Nanobody side chains at the surface of toxin YoeB

A phenylalanine on a strand near the N terminus is the landmark of this site on the bacterial toxin YoeB. Lysines lie near its ring, and helices with both charged and nonpolar side chains make up the adjoining surface.

Target sequence: MINKIFTSPEVNKYLEKHNLIQYFKKSVQKLKNEQNTGLDFKKREPKSLNIWSFRITKKYRAWCKRENDILKIYLIDDHQ

Starting nanobody: EVQLVESGGGLVQAGGSLRLSCAASGFINNFDNMYWYRQAPGKEREWVAAILVYDIINYADSVKGRFTISRDNSKNTVYLQMNSLKPEDTAVYYCNVEYMDSSGKVYSYWGQGTQVTVSS

All structures and binding changes here come from a model's assessment of each variant's interface, not from measurement. Residues are numbered sequentially along each chain, not by an antibody scheme. Each step makes one replacement in the incumbent, the best binder so far.

Q: What does V106H in CDR3 do to the starting design?

A: It makes a poorer predicted binder. Valine rests against target F6. Histidine keeps that contact, reaches target I70 and hydrogen-bonds to target K72, but binder M100 loses touch with target T7 and S8, and binder N58 loses its bond to target K32. The larger, polar ring may disturb the neighboring fit.

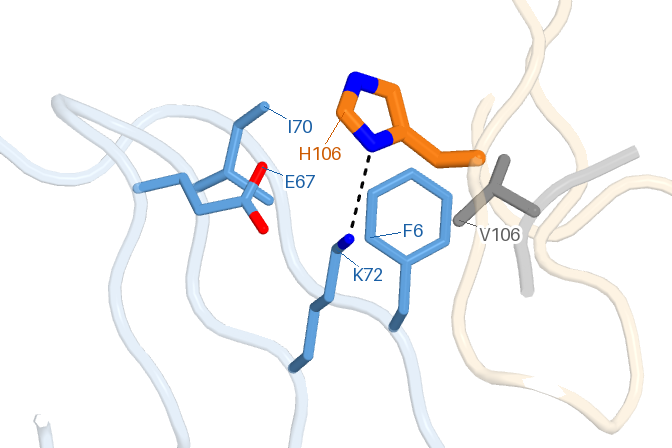
V106H beside target F6, I70 and K72, with the old side chain gray, the new one orange and target residues blue. Each close-up shows one of several predicted models, with close polar atoms joined by dashes; the discussion ignores those that don't recur across predictions.

Q: How does Y99L in CDR3 fare?

A: Predicted binding is about the same, so tyrosine stays. Tyrosine only grazes target P9, and leucine only grazes target F6, suggesting that neither contributes much.

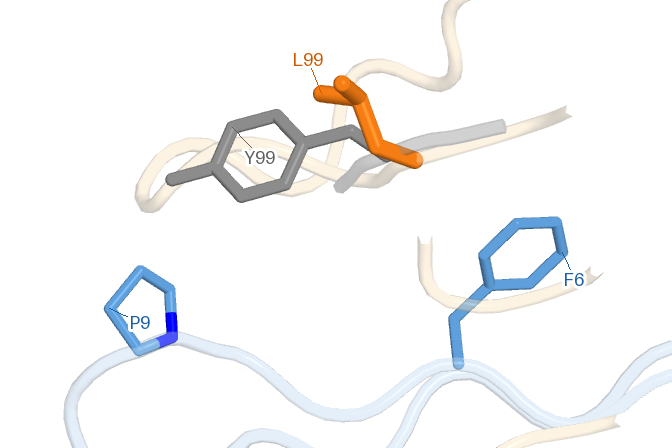
Y99L with target F6 and P9.

Q: What follows from M100L in CDR3?

A: The calculation disfavors it. Methionine lies across target F6, T7, S8 and K72, whereas leucine retains only F6. Both are nonpolar, but the shorter, branched leucine seems unable to span this patch.

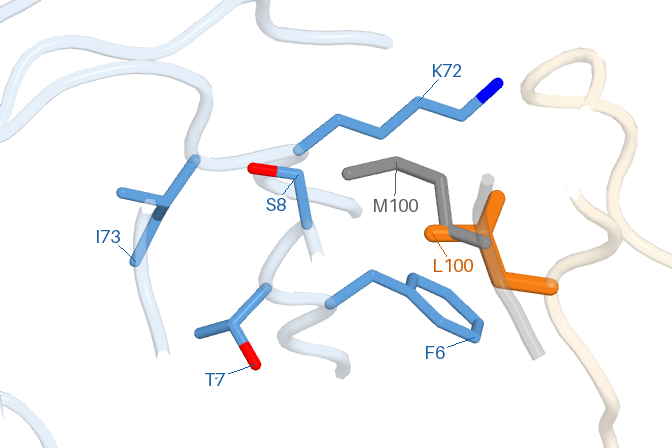
M100L with target F6, T7, S8 and K72.

Q: What is the effect of D55H in CDR2?

A: The prediction hardly moves, and the incumbent stands. Both side chains merely brush target K25, so the aspartate's negative charge apparently gains little from that lysine.

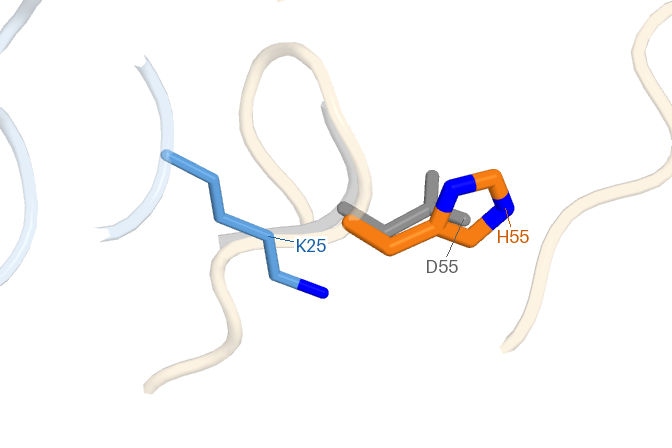
D55H with target K25.

Q: How does Y35S in CDR1 compare with the incumbent?

A: It is a better predicted binder and is carried forward. Tyrosine leans on target K4, while the small serine makes no lasting target contact. Binder N33 now meets target F6, and the backbone of binder G104 loses its hydrogen bond to target K72. Removing bulk may let the surfaces settle together, though the contacts do not clearly explain the result.

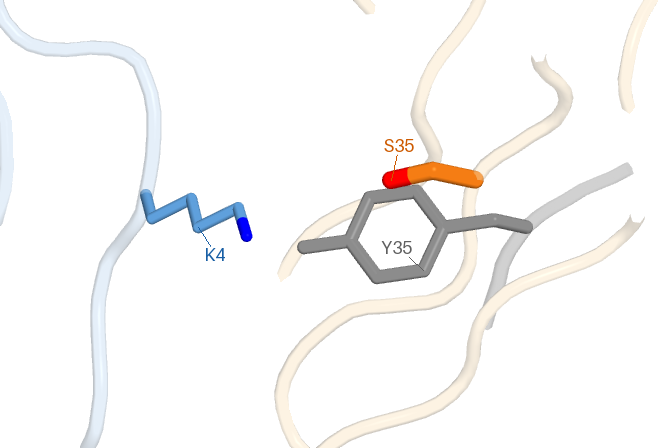
Y35S with target K4.

Q: With S35 in place, what does L52E in CDR2 do?

A: This step brings a predicted gain and sets the new incumbent. In the S35 design, leucine only skims target N3, K4 and I5. Glutamate hydrogen-bonds to the backbone of target I5 and forms a salt bridge with target K32. The bond from binder G104 to target K72 also returns, while binder N33 leaves target F6. A carboxylate plausibly suits a spot that offers both a backbone donor and a positive charge.

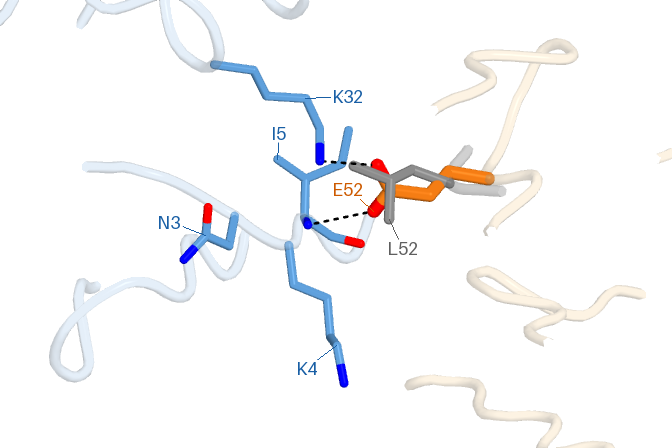
L52E with target N3, K4, I5 and K32.

Q: What comes of N58H in CDR2?

A: The result is a predicted loss. Asparagine scarcely reaches target K32, while histidine lies against it and forms a hydrogen bond. The added contact does not explain the outcome, although histidine might interfere with binder E52, which pairs with the same lysine.

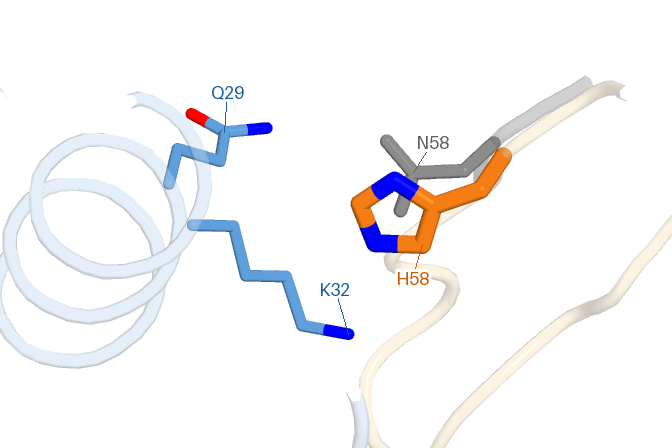
N58H with target Q29 and K32.

Q: How does M100D in CDR3 fare?

A: It is a far poorer predicted binder. Aspartate keeps target F6 but gives up T7, S8 and K72. Binder S102 also loses its bond to target E10, and binder I56 its contact with target K32. A short, charged side chain probably leaves the patch uncovered while paying to shed water beside an aromatic ring.

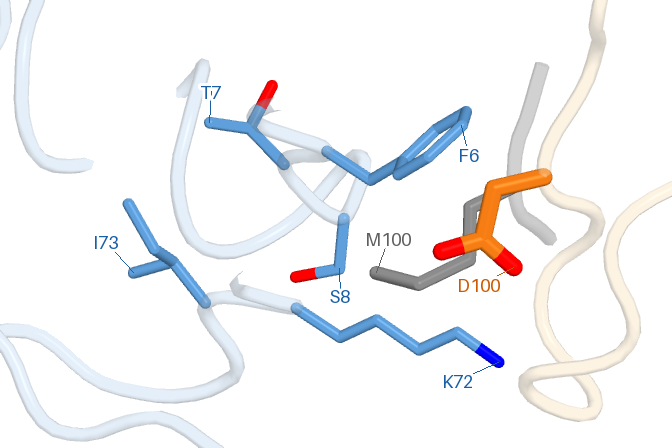
M100D with target F6, T7, S8 and K72.

Q: What does S102T in CDR3 change?

A: Predicted binding stays level, and serine is retained. Its hydrogen bond to target E10 gives way to threonine's contact with target P9, and binder N58 gains a bond to target Q29. These exchanges may roughly cancel.

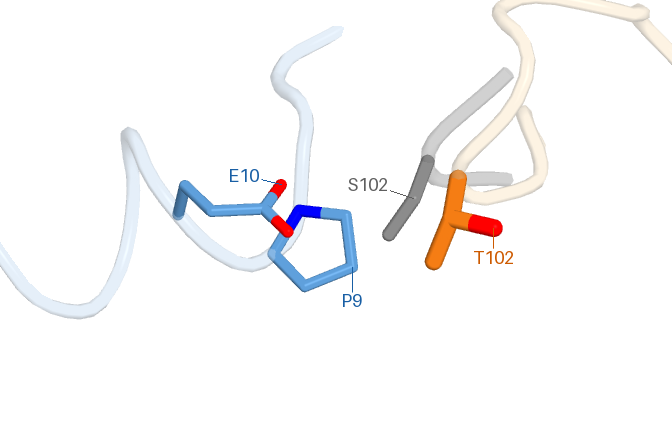
S102T with target P9 and E10.

Q: What happens with E98I in CDR3?

A: This replacement is disfavored by the calculation. Glutamate forms a salt bridge with target K4 and touches target F6. Isoleucine touches both but cannot pair with the lysine's charge, a likely cost. Binder D32 also loses its hydrogen bonding to target T7, and binder M100 its contact with target S8.

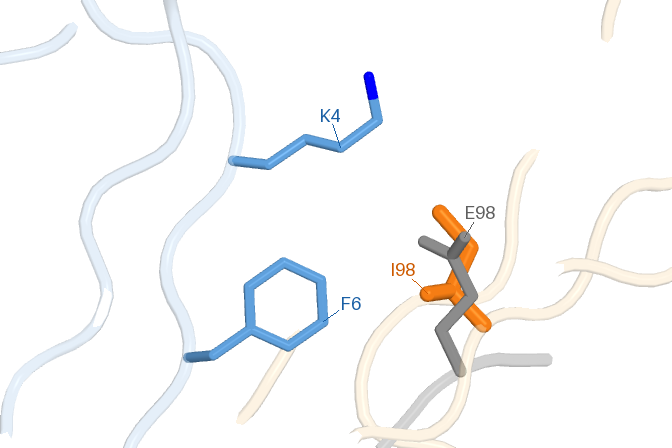
E98I with target K4 and F6.

Q: Where does N29D in CDR1 leave the design?

A: It is essentially tied with the incumbent in predicted binding and is not kept. Neither residue has a persistent target contact, so the new charge has no evident partner.

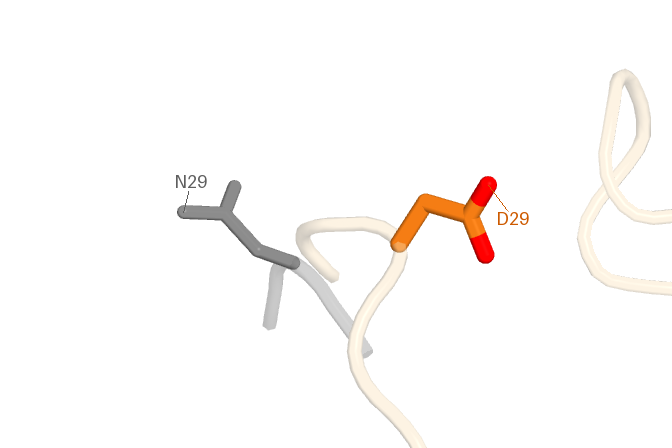
N29D, with no target residue near enough to draw.

Q: What is the effect of D101W in CDR3?

A: There is no clear predicted change, so aspartate stays. Tryptophan settles against target P9, which aspartate only grazes, but binder D32 loses its contact with target F6 and its hydrogen bonding to target T7. The new packing may simply offset those losses.

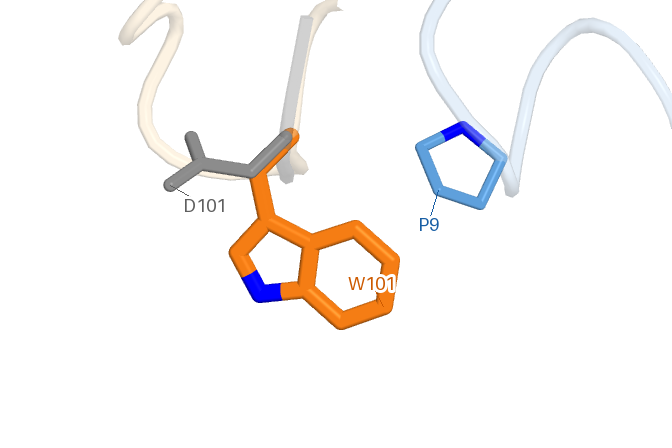
D101W with target P9.

Q: How does V106I in CDR3 compare?

A: The calculation is indifferent, and valine remains. Isoleucine keeps target F6 and adds target K72, while binder N58 gains a bond to target Q29 and binder S102 loses its bond to target E10. Taken with V106H, this suggests that a little aliphatic bulk is tolerated more readily here than a polar ring.

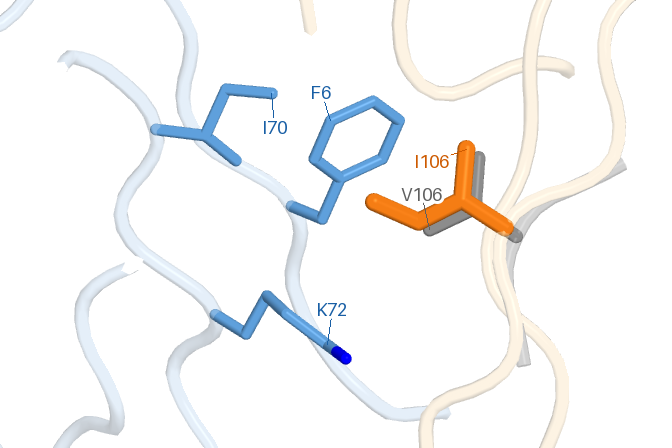
V106I with target F6, I70 and K72.

Q: What follows from F31K in CDR1?

A: The calculation favors it, and it joins S35 and E52 in the incumbent. Phenylalanine has no stable target contact, whereas lysine lies along target N12 and forms a salt bridge with target E16. Binder Y54 gains hydrogen bonds to target E16 and the target N12 backbone, while binder D32 lets go of target F6 and T7. The long, positive side chain probably helps anchor the binder on this helix.

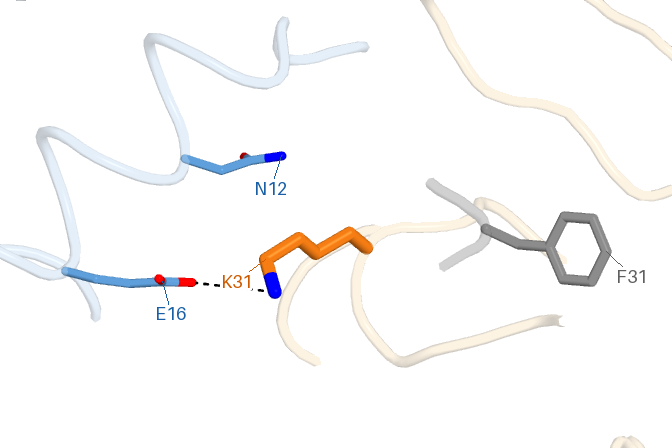
F31K with target N12 and E16, the old binder laid onto the new pose.

Q: What does Y54N in CDR2 do?

A: A poorer predicted binder results. Tyrosine nestles among target N12, E16, I21, F24 and K25, with hydrogen bonds to N12, E16 and K25. Asparagine touches only target I21. It is presumably too small to replace a ring that supplies both broad packing and a far-reaching hydroxyl.

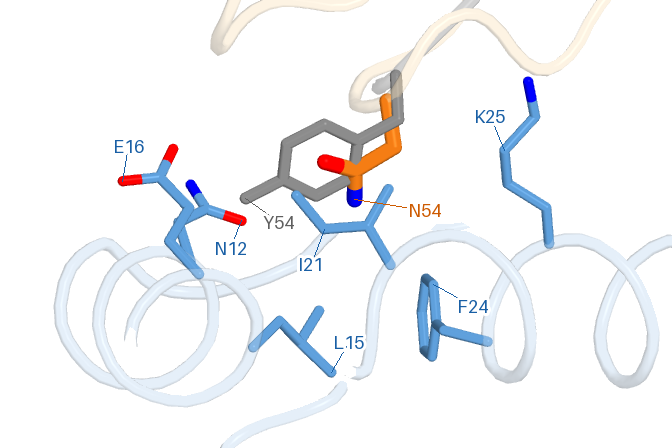
Y54N with target N12, E16, I21, F24 and K25.

Q: What comes of I56P in CDR2?

A: It gives a predicted loss. Isoleucine sits against target K25 and V28, while proline meets target K32 instead. Binder E52 loses its bond to target I5, and binder Y54 its bonds to target N12 and E16. Proline's constrained backbone may reshape the loop that holds these binder residues.

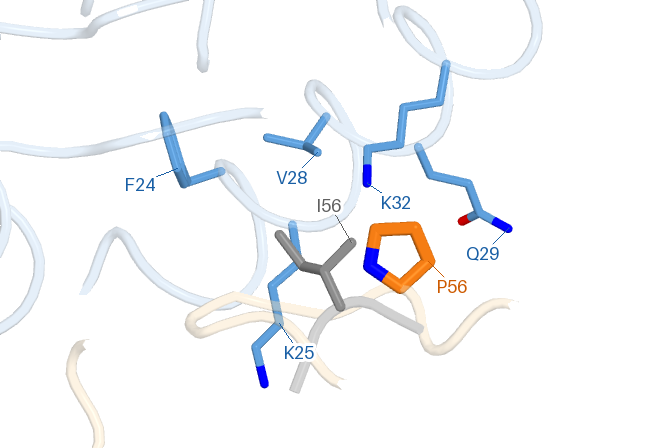
I56P with target K25, V28 and K32.

Q: What happens with M100F in CDR3?

A: The calculation disfavors it. Phenylalanine touches target F6, T7, S8 and K72, just as methionine does. Binder N33 gains contact with target F6, but binder G104 loses its backbone bond to target K72. Together with leucine and aspartate, this suggests that the position needs flexibility as well as reach.

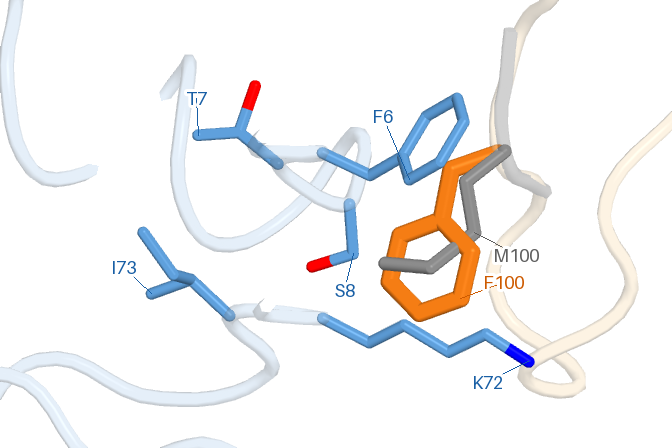
M100F with target F6, T7, S8 and K72.

The best design overall carries F31K/Y35S/L52E. It is a far better predicted binder than the starting nanobody, and its interface is modelled with confidence.

Final sequence: EVQLVESGGGLVQAGGSLRLSCAASGFINNKDNMSWYRQAPGKEREWVAAIEVYDIINYADSVKGRFTISRDNSKNTVYLQMNSLKPEDTAVYYCNVEYMDSSGKVYSYWGQGTQVTVSS

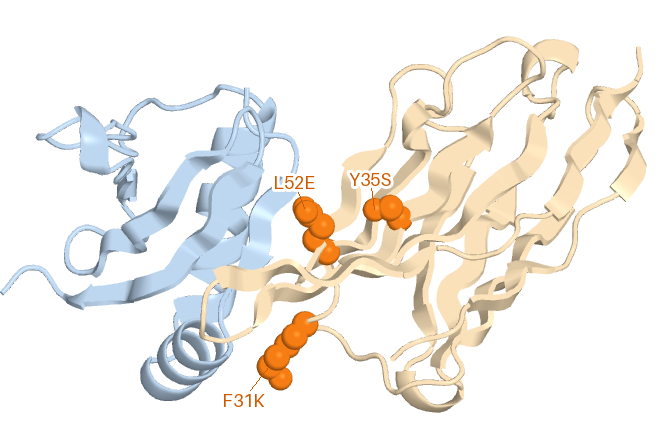
The whole final complex, with the target pale blue, the binder pale orange and the side chains of F31K/Y35S/L52E as orange spheres.

Against this target, the predictions favor charges placed within reach of a partner: binder K31 with target E16, binder E52 with target K32 and the I5 backbone, and binder E98 with target K4. Around target F6, they favor a long, flexible methionine at binder position 100 and valine or isoleucine at 106. Against the target's helices, they favor tyrosine at binder position 54 and isoleucine at 56. At binder position 35, a small serine is preferred to tyrosine, while the replacements tried at 29, 55, 99, 101 and 102 make little difference.

The predictions argue most strongly against aspartate at binder position 100. They also disfavor leucine or phenylalanine there, isoleucine at 98, asparagine at 54, proline at 56 and histidine at 58 or 106. Those histidines make more contact with the target yet lower predicted binding, so a new contact is best judged together with the interactions around it.